User: The target is a pyridoxamine 5'-phosphate oxidase family protein from Mycobacterium.

Target sequence: MAEDELAEFLAQGPAGAICVVDADGGLLALPAQVVDFSTGTIDVVVEGVNGDVAKHAHIEACVVTDTFTAYQDIRGAIMQGTVVWPPAADDVATLTVSRTLTFSFVDA

Starting minibinder: SPRWVEVILRRRDEVFRFRVPLDGPQATFPVRYGSGPRRPARISSPRPPFSPREAARAALAQVLLAAALDGLPLPERISAEARR

Structure prediction before any mutation:
């Protein structure tokens, strides 16, 4: 997926997930949806976070998002970096992206 | 329709594969990438149960975060194959 295709893809608001490391060192995945993006950052709405706005922290995170309209039309993006956790009161987390990988289904 | 998707992550001569059922029980746990340590993993959602696609997406995010925590580079390619 080319860079201009990536921006168009993210603008569709594709469904996604975010993974962070929780306090006990486990890999916590939550549903997340990209709602905004710019050079080097994405904003995601995260579901299932406790409502406490507690300590501000920068932690490692990975966001995976995709569209799956038909089996021939699977497209996705993976954005890895650091996120301010926990999300703000509106459940929005901002990921500073350090690595990006995209994929498309090729007919098998 | 396919019954599952095999997700293939490739970097140099390393290959990691996992299956994502499209119409079966949700996939879990524990997560490991390459020679890295096994890591406990969970999915949390206010609206369980997850669809198989949601579980696959979560699992992929977990695997790739594990790779980053282990100091491993991201895969150079990700592909998916439909299986019957």
């Amino acid at each position: 997926m080319a860079e201009d295709e990536l921006a168009e893809f993210l603008a569709q608001g594709p469904a996604g997930a975010i993974c962070v490391v929780d306090a006990d060192g486990g890999l916590l995945a939550l549903p997340a949806q990209v709602v905004d993006f710019s050079t080097g950052t994405i904003d995601v709405v995260v579901e299932g976070v406790n409502g406490d706005v507690a300590k501000h922290a920068h932690i490692e995170a990975c966001v995976v998002t995709d569209t799956f309209t038909a089996y021939q039309d699977i497209r996705g993006a993976i954005m890895q970096g650091t996120v301010v956790w926990p999300p703000a009161a509106d459940d929005v987390a901002t990921l500073t992206v350090s690595r990006t990988l995209t994929f498309s289904f090729v007919d098998a | 329709s396919p019954r599952w998707v095999e997700v293939i992550l490739r970097r140099r001569d390393e290959v990691f594969r996992f299956r994502v059922p499209l119409d079966g029980p949700q996939a879990t746990f524990p997560v490991r990438y390459g020679s890295g340590p096994r890591r406990p993993a969970r999915i949390s959602s206010p609206r369980p149960p997850f669809s198989p696609r949601e579980a696959a997406r979560a699992a992929l995010a977990q695997v790739l975060l594990a790779a980053a925590l282990d100091g491993l580079p991201l895969p150079e390619r990700i592909s998916a194959e439909a299986r019957r």

Expert: Every structure and binding effect discussed here is a computed prediction, not a measurement.

User: What verdict would you give the binder mutation Q62L?

Expert: Favourable; predicted binding goes up. In the binder's helix, Gln62 lies against target Cys19, Leu27 and Ala29 and hydrogen-bonds to the Leu27 backbone. Leucine gives up that bond but keeps those neighbours, while binder Ser45 loses touch with target Pro31. This largely nonpolar patch probably suits a hydrocarbon better than an amide. The mutant becomes the running best.

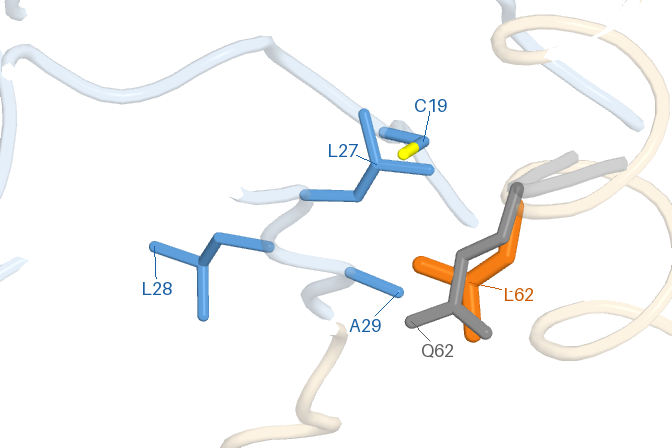
Q62L beside target Cys19, Leu27, Leu28 and Ala29, with the old side chain gray, the new one orange and target residues blue. In every panel, a dashed line is a polar contact in that particular model; a bond that most other predictions lack is treated as absent in the text.

User: Does L74P lose or gain affinity relative to the running best?

Expert: Neither, by prediction. Both leucine and proline at this binder loop position meet target Arg99 and Leu101, so the smaller ring seems an adequate substitute. The mutation is not kept.

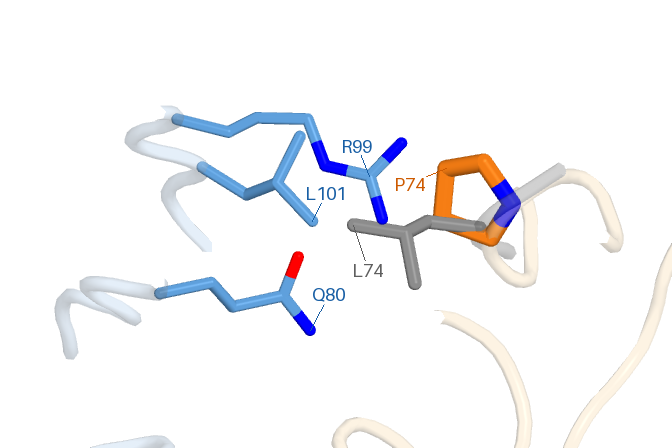
L74P near target Gln80, Arg99 and Leu101.

User: In which direction does S44L+S79T push binding?

Expert: Nowhere; modelled binding stays put. Binder residue 44 keeps its backbone hydrogen bond to target Ala29, and leucine adds contact with target Leu28 and Leu30. Threonine at binder position 79 loses the serine's faint contact with target Phe105. The effects may cancel, or both may be small. Neither mutation is carried forward.

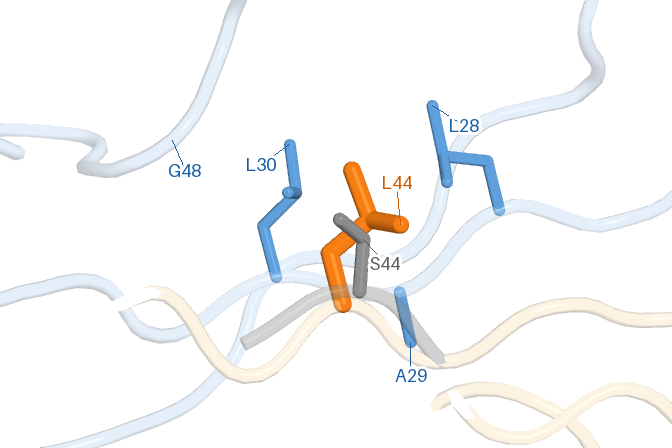
S44L with target Leu28, Ala29, Leu30 and Gly48.

User: True or false: A66L would outperform the running best.

Expert: False, it is predicted to underperform. Binder Ala66 only grazes target Leu27, whereas leucine rests against it. Some contacts form elsewhere, but binder Arg53 loses its salt bridge to target Asp66, and binder Ala61 leaves target Cys19. The extra bulk may alter how the helix sits, and alanine stays.

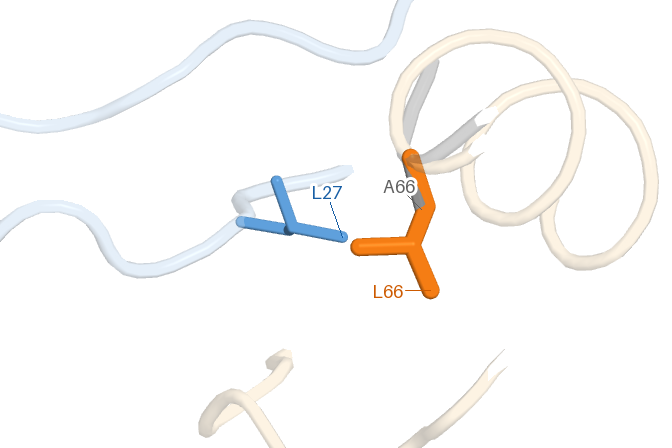
A66L next to target Leu27.

User: What is your verdict on P46R+A61H?

Expert: Favourable; computed binding rises. In a binder loop, Pro46 touches target Pro31 and Glu47, while arginine leaves the former and makes a salt bridge with the latter. In the helix, binder Ala61 meets target Cys19 and Val64, while histidine meets target Ala17 and Val64 and hydrogen-bonds to Asp66.

The pose also shifts, bringing binder Arg53, Ala56 and Arg57 into new contacts with target Thr69, Tyr71 and Phe68, respectively, though binder Arg47 and Arg53 lose salt bridges. Each new side chain finds an acidic partner, so this mutant alone cannot show which one helps. Both join Q62L in the running best.

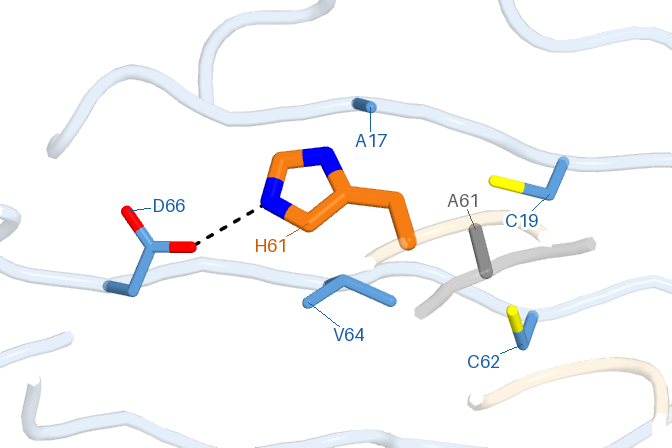
A61H among target Ala17, Cys19, Cys62, Val64 and Asp66.

User: Does A58L gain or lose affinity?

Expert: Neither gain nor loss is predicted. Binder Ala58, in the helix, has no stable contact with the target, and leucine merely brushes target Ala17, Ala29, Leu30 and Pro31. Helix contacts with target Ile74 and Gln80 also slip, perhaps offsetting any benefit. The running best stands.

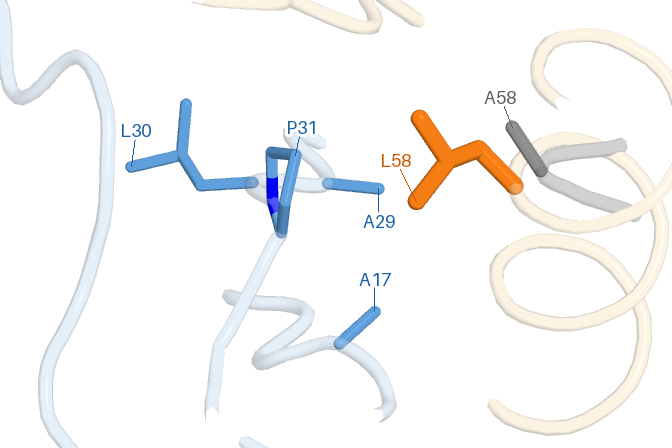
A58L facing target Ala17, Ala29, Leu30 and Pro31.

User: Which way does R39H push binding?

Expert: Sharply downward in the prediction. Either side chain on this binder strand lies against target Leu27. With histidine, binder Leu65 gains contact with that leucine but binder Val31 loses it, and binder Ala68 parts from target Gln80. Arginine's long, flexible chain may fit better than a ring, though the local contacts don't explain so large a drop. Arg39 stays.

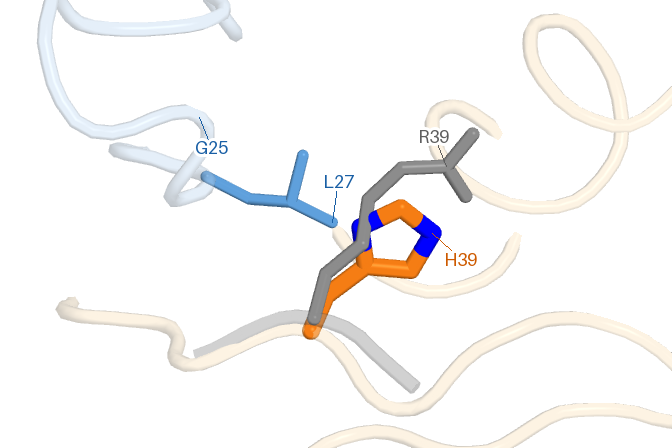
R39H beside target Gly25 and Leu27.

User: True or false: I43V would bind better than the running best.

Expert: False, the two are expected to tie. Binder Ile43 skims target Ala29, and valine settles against it more fully. Both are nonpolar, beta-branched residues suited to a strand, which may make them interchangeable here. A new salt bridge from binder Arg42 to target Asp22 brings no net gain, and Ile43 remains.

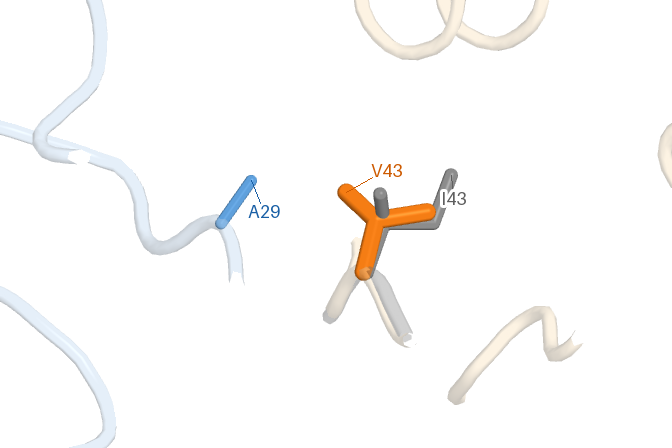
I43V opposite target Ala29.

User: How would you judge I43R+H61A?

Expert: Very unfavourable; predicted binding falls steeply. The mutant cannot be placed reliably on the target, so its contacts are unknown. It puts a charge where binder Ile43 borders target Ala29, and removes the histidine that bonds to target Asp66. Either could be responsible, and neither is kept.

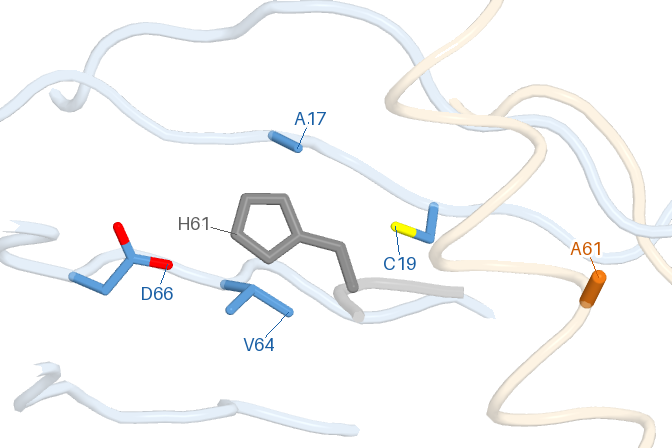
H61A, with the mutant laid onto the running best's pose, near target Ala17, Cys19, Val64 and Asp66.

User: Is affinity lost or gained with R46K+L60F?

Expert: Neither, as modelled. Lysine preserves the positive charge and the salt bridge to target Glu47. Binder Leu60 touches target Ile74 and Phe105, and phenylalanine also reaches target Phe103, but binder Ile78 loses contact with target Phe105. The nonpolar contacts seem to be redistributed without improving. The running best is unchanged.

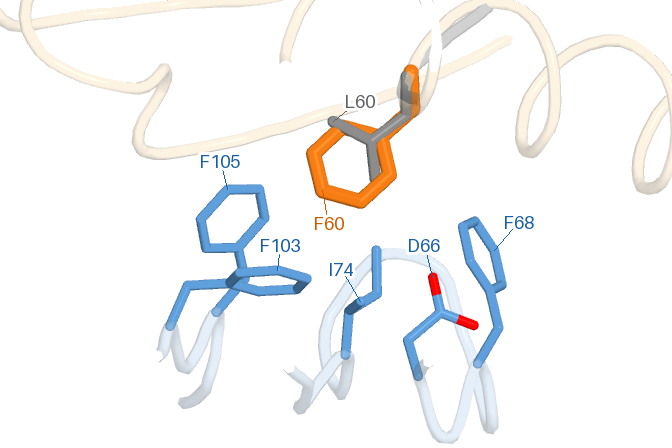
L60F among target Asp66, Phe68, Ile74, Phe103 and Phe105.

User: Where does P75L send binding?

Expert: Far downward, according to the prediction. Leucine in this binder loop touches target Phe105, as proline does, yet binder Val31, Leu62 and Leu65 lose contact with target Leu27, Leu28 and Val20, respectively. Proline's rigidity may hold the loop in a shape that supports the wider interface. Pro75 is retained.

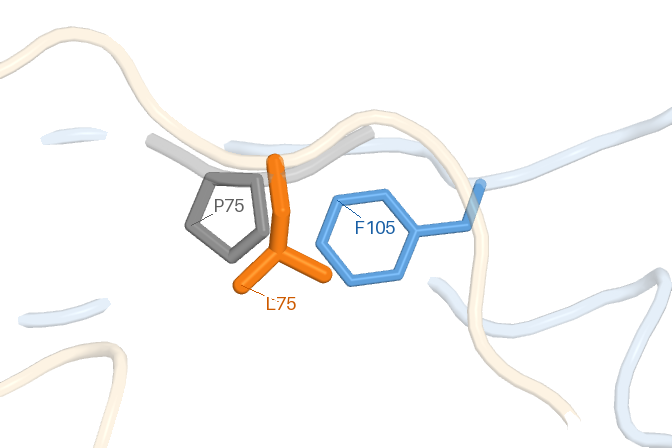
P75L against target Phe105.

User: True or false: S44Q+L62F would beat the running best.

Expert: False, it is predicted to fall far short. Binder Gln44 touches target Leu30 but lacks serine's backbone hydrogen bond to target Ala29. Binder Leu62 fits among target Cys19, Leu27, Leu28 and Ala29, whereas phenylalanine keeps only Ala29. The ring may be too bulky and pry the paired strands apart, but the glutamine could also contribute. Both are dropped.

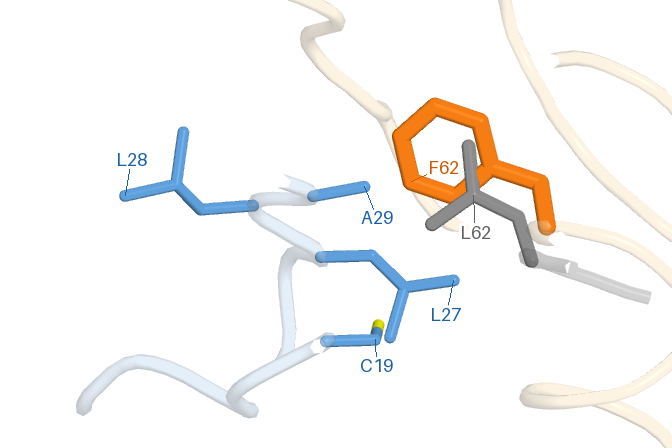
L62F with target Cys19, Leu27, Leu28 and Ala29.

User: What verdict does P40Y get?

Expert: Strongly unfavourable; computed binding goes down. Tyrosine keeps the backbone hydrogen bond to target Leu27 but loses proline's contact with target Gly26. Further along the strand, binder Ser44 loses its backbone bond to target Ala29, and binder Val31 also leaves target Leu27. The compact proline plausibly helps align this strand, and it stays.

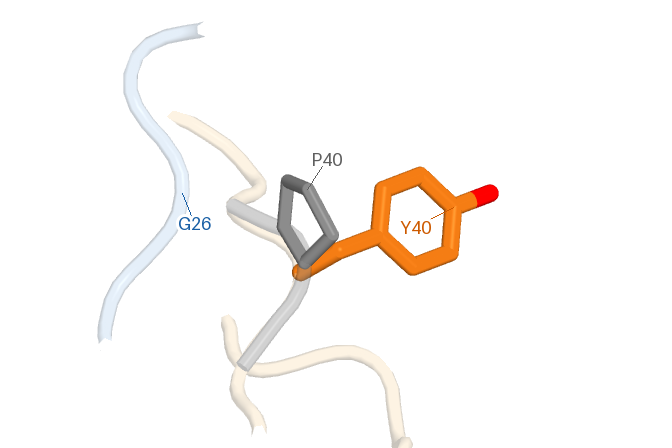
P40Y beside target Gly26.

User: Does the reversion R46P lose or gain affinity?

Expert: Neither; predicted affinity is about level. The salt bridge to target Glu47 disappears, and proline makes only glancing contact with target Pro31 and Glu47. That bridge therefore looks dispensable, which points to A61H as the source of the gain from P46R+A61H. The running best keeps Arg46.

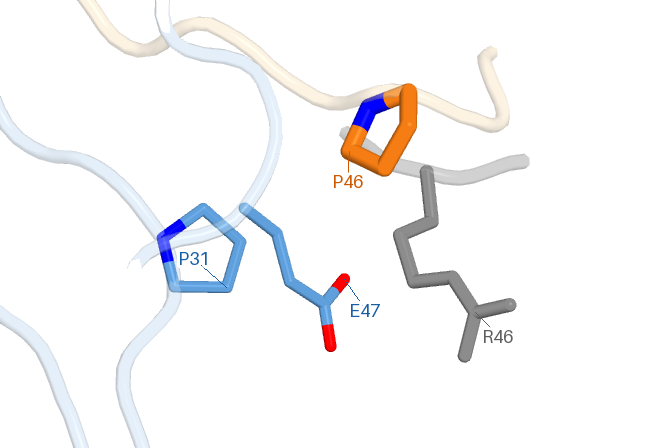
R46P near target Pro31 and Glu47.

User: In which direction does R38P+H61A move binding?

Expert: Steeply downward, by prediction. Binder loop position 38 has no lasting target contact with either side chain. Alanine at binder position 61 still meets target Val64 but loses Ala17 and the hydrogen bond to Asp66. Binder Val31, Pro40 and Arg46 lose contacts too. This fits an important role for binder His61, although the new proline may also distort its loop. Neither mutation is adopted.

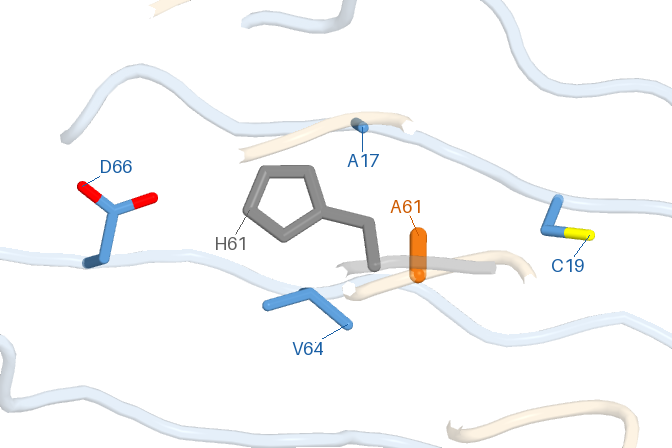
H61A with target Ala17, Cys19, Val64 and Asp66.

User: True or false: R57V+A68Y would outperform the running best.

Expert: False, it is expected to do much worse, and no reliable bound arrangement emerges. In the running best, binder Arg57 forms a salt bridge with target Asp66 and leans on target Phe68, while binder Ala68 sits against target Gln80 with a backbone hydrogen bond. Valine cannot make that salt bridge, and tyrosine may crowd the glutamine, but their effects cannot be separated. Both are discarded.

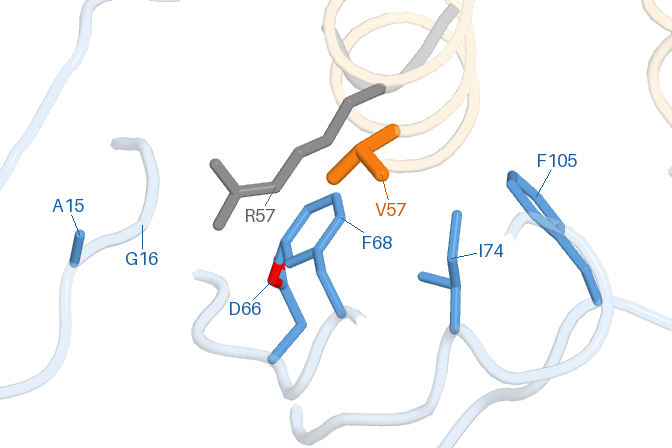
R57V with target Ala15, Gly16, Asp66, Phe68, Ile74 and Phe105.

User: Which design is best overall?

Expert: The one carrying Q62L+P46R+A61H. It is predicted to bind far better than the starting design, with a confidently modelled interface.

Final sequence: SPRWVEVILRRRDEVFRFRVPLDGPQATFPVRYGSGPRRPARISSRRPPFSPREAARAALHLVLLAAALDGLPLPERISAEARR

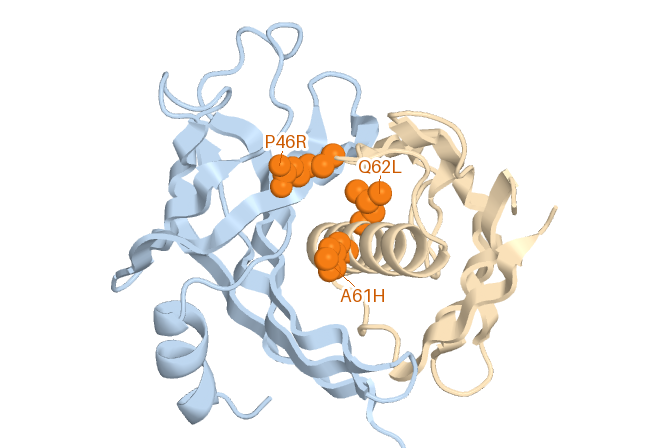
The final complex, with the target pale blue, the binder pale orange and side chains that differ from the start as orange spheres.

User: What does this target want from a binder?

Expert: The predictions favour a strand and a helix working together. Binder positions 40, 42 and 44 pair backbone to backbone with target Leu27 and Ala29, while binder Val31 and Arg39 cover target Leu27. The Val31 contact vanishes in every severe loss that still has a reliable pose, though that may be a symptom rather than a cause.

On the helix, they favour leucine at binder position 62 for the nonpolar patch around target Cys19, and histidine at 61 to hydrogen-bond with target Asp66, beside the salt bridge from binder Arg57. Binder Leu60, Leu64, Pro75 and Ile78 supply nonpolar surface for target Phe103 and Phe105.

They show no clear reward for a positive charge at binder position 46, or for the larger nonpolar residues tried at 44, 58 and 60. They argue against leucine at 66, histidine at 39, and bulky replacements for Pro40 or Pro75. Phenylalanine at 62 and the removal of Arg57 or His61 also look best avoided, although those losses come from paired mutations.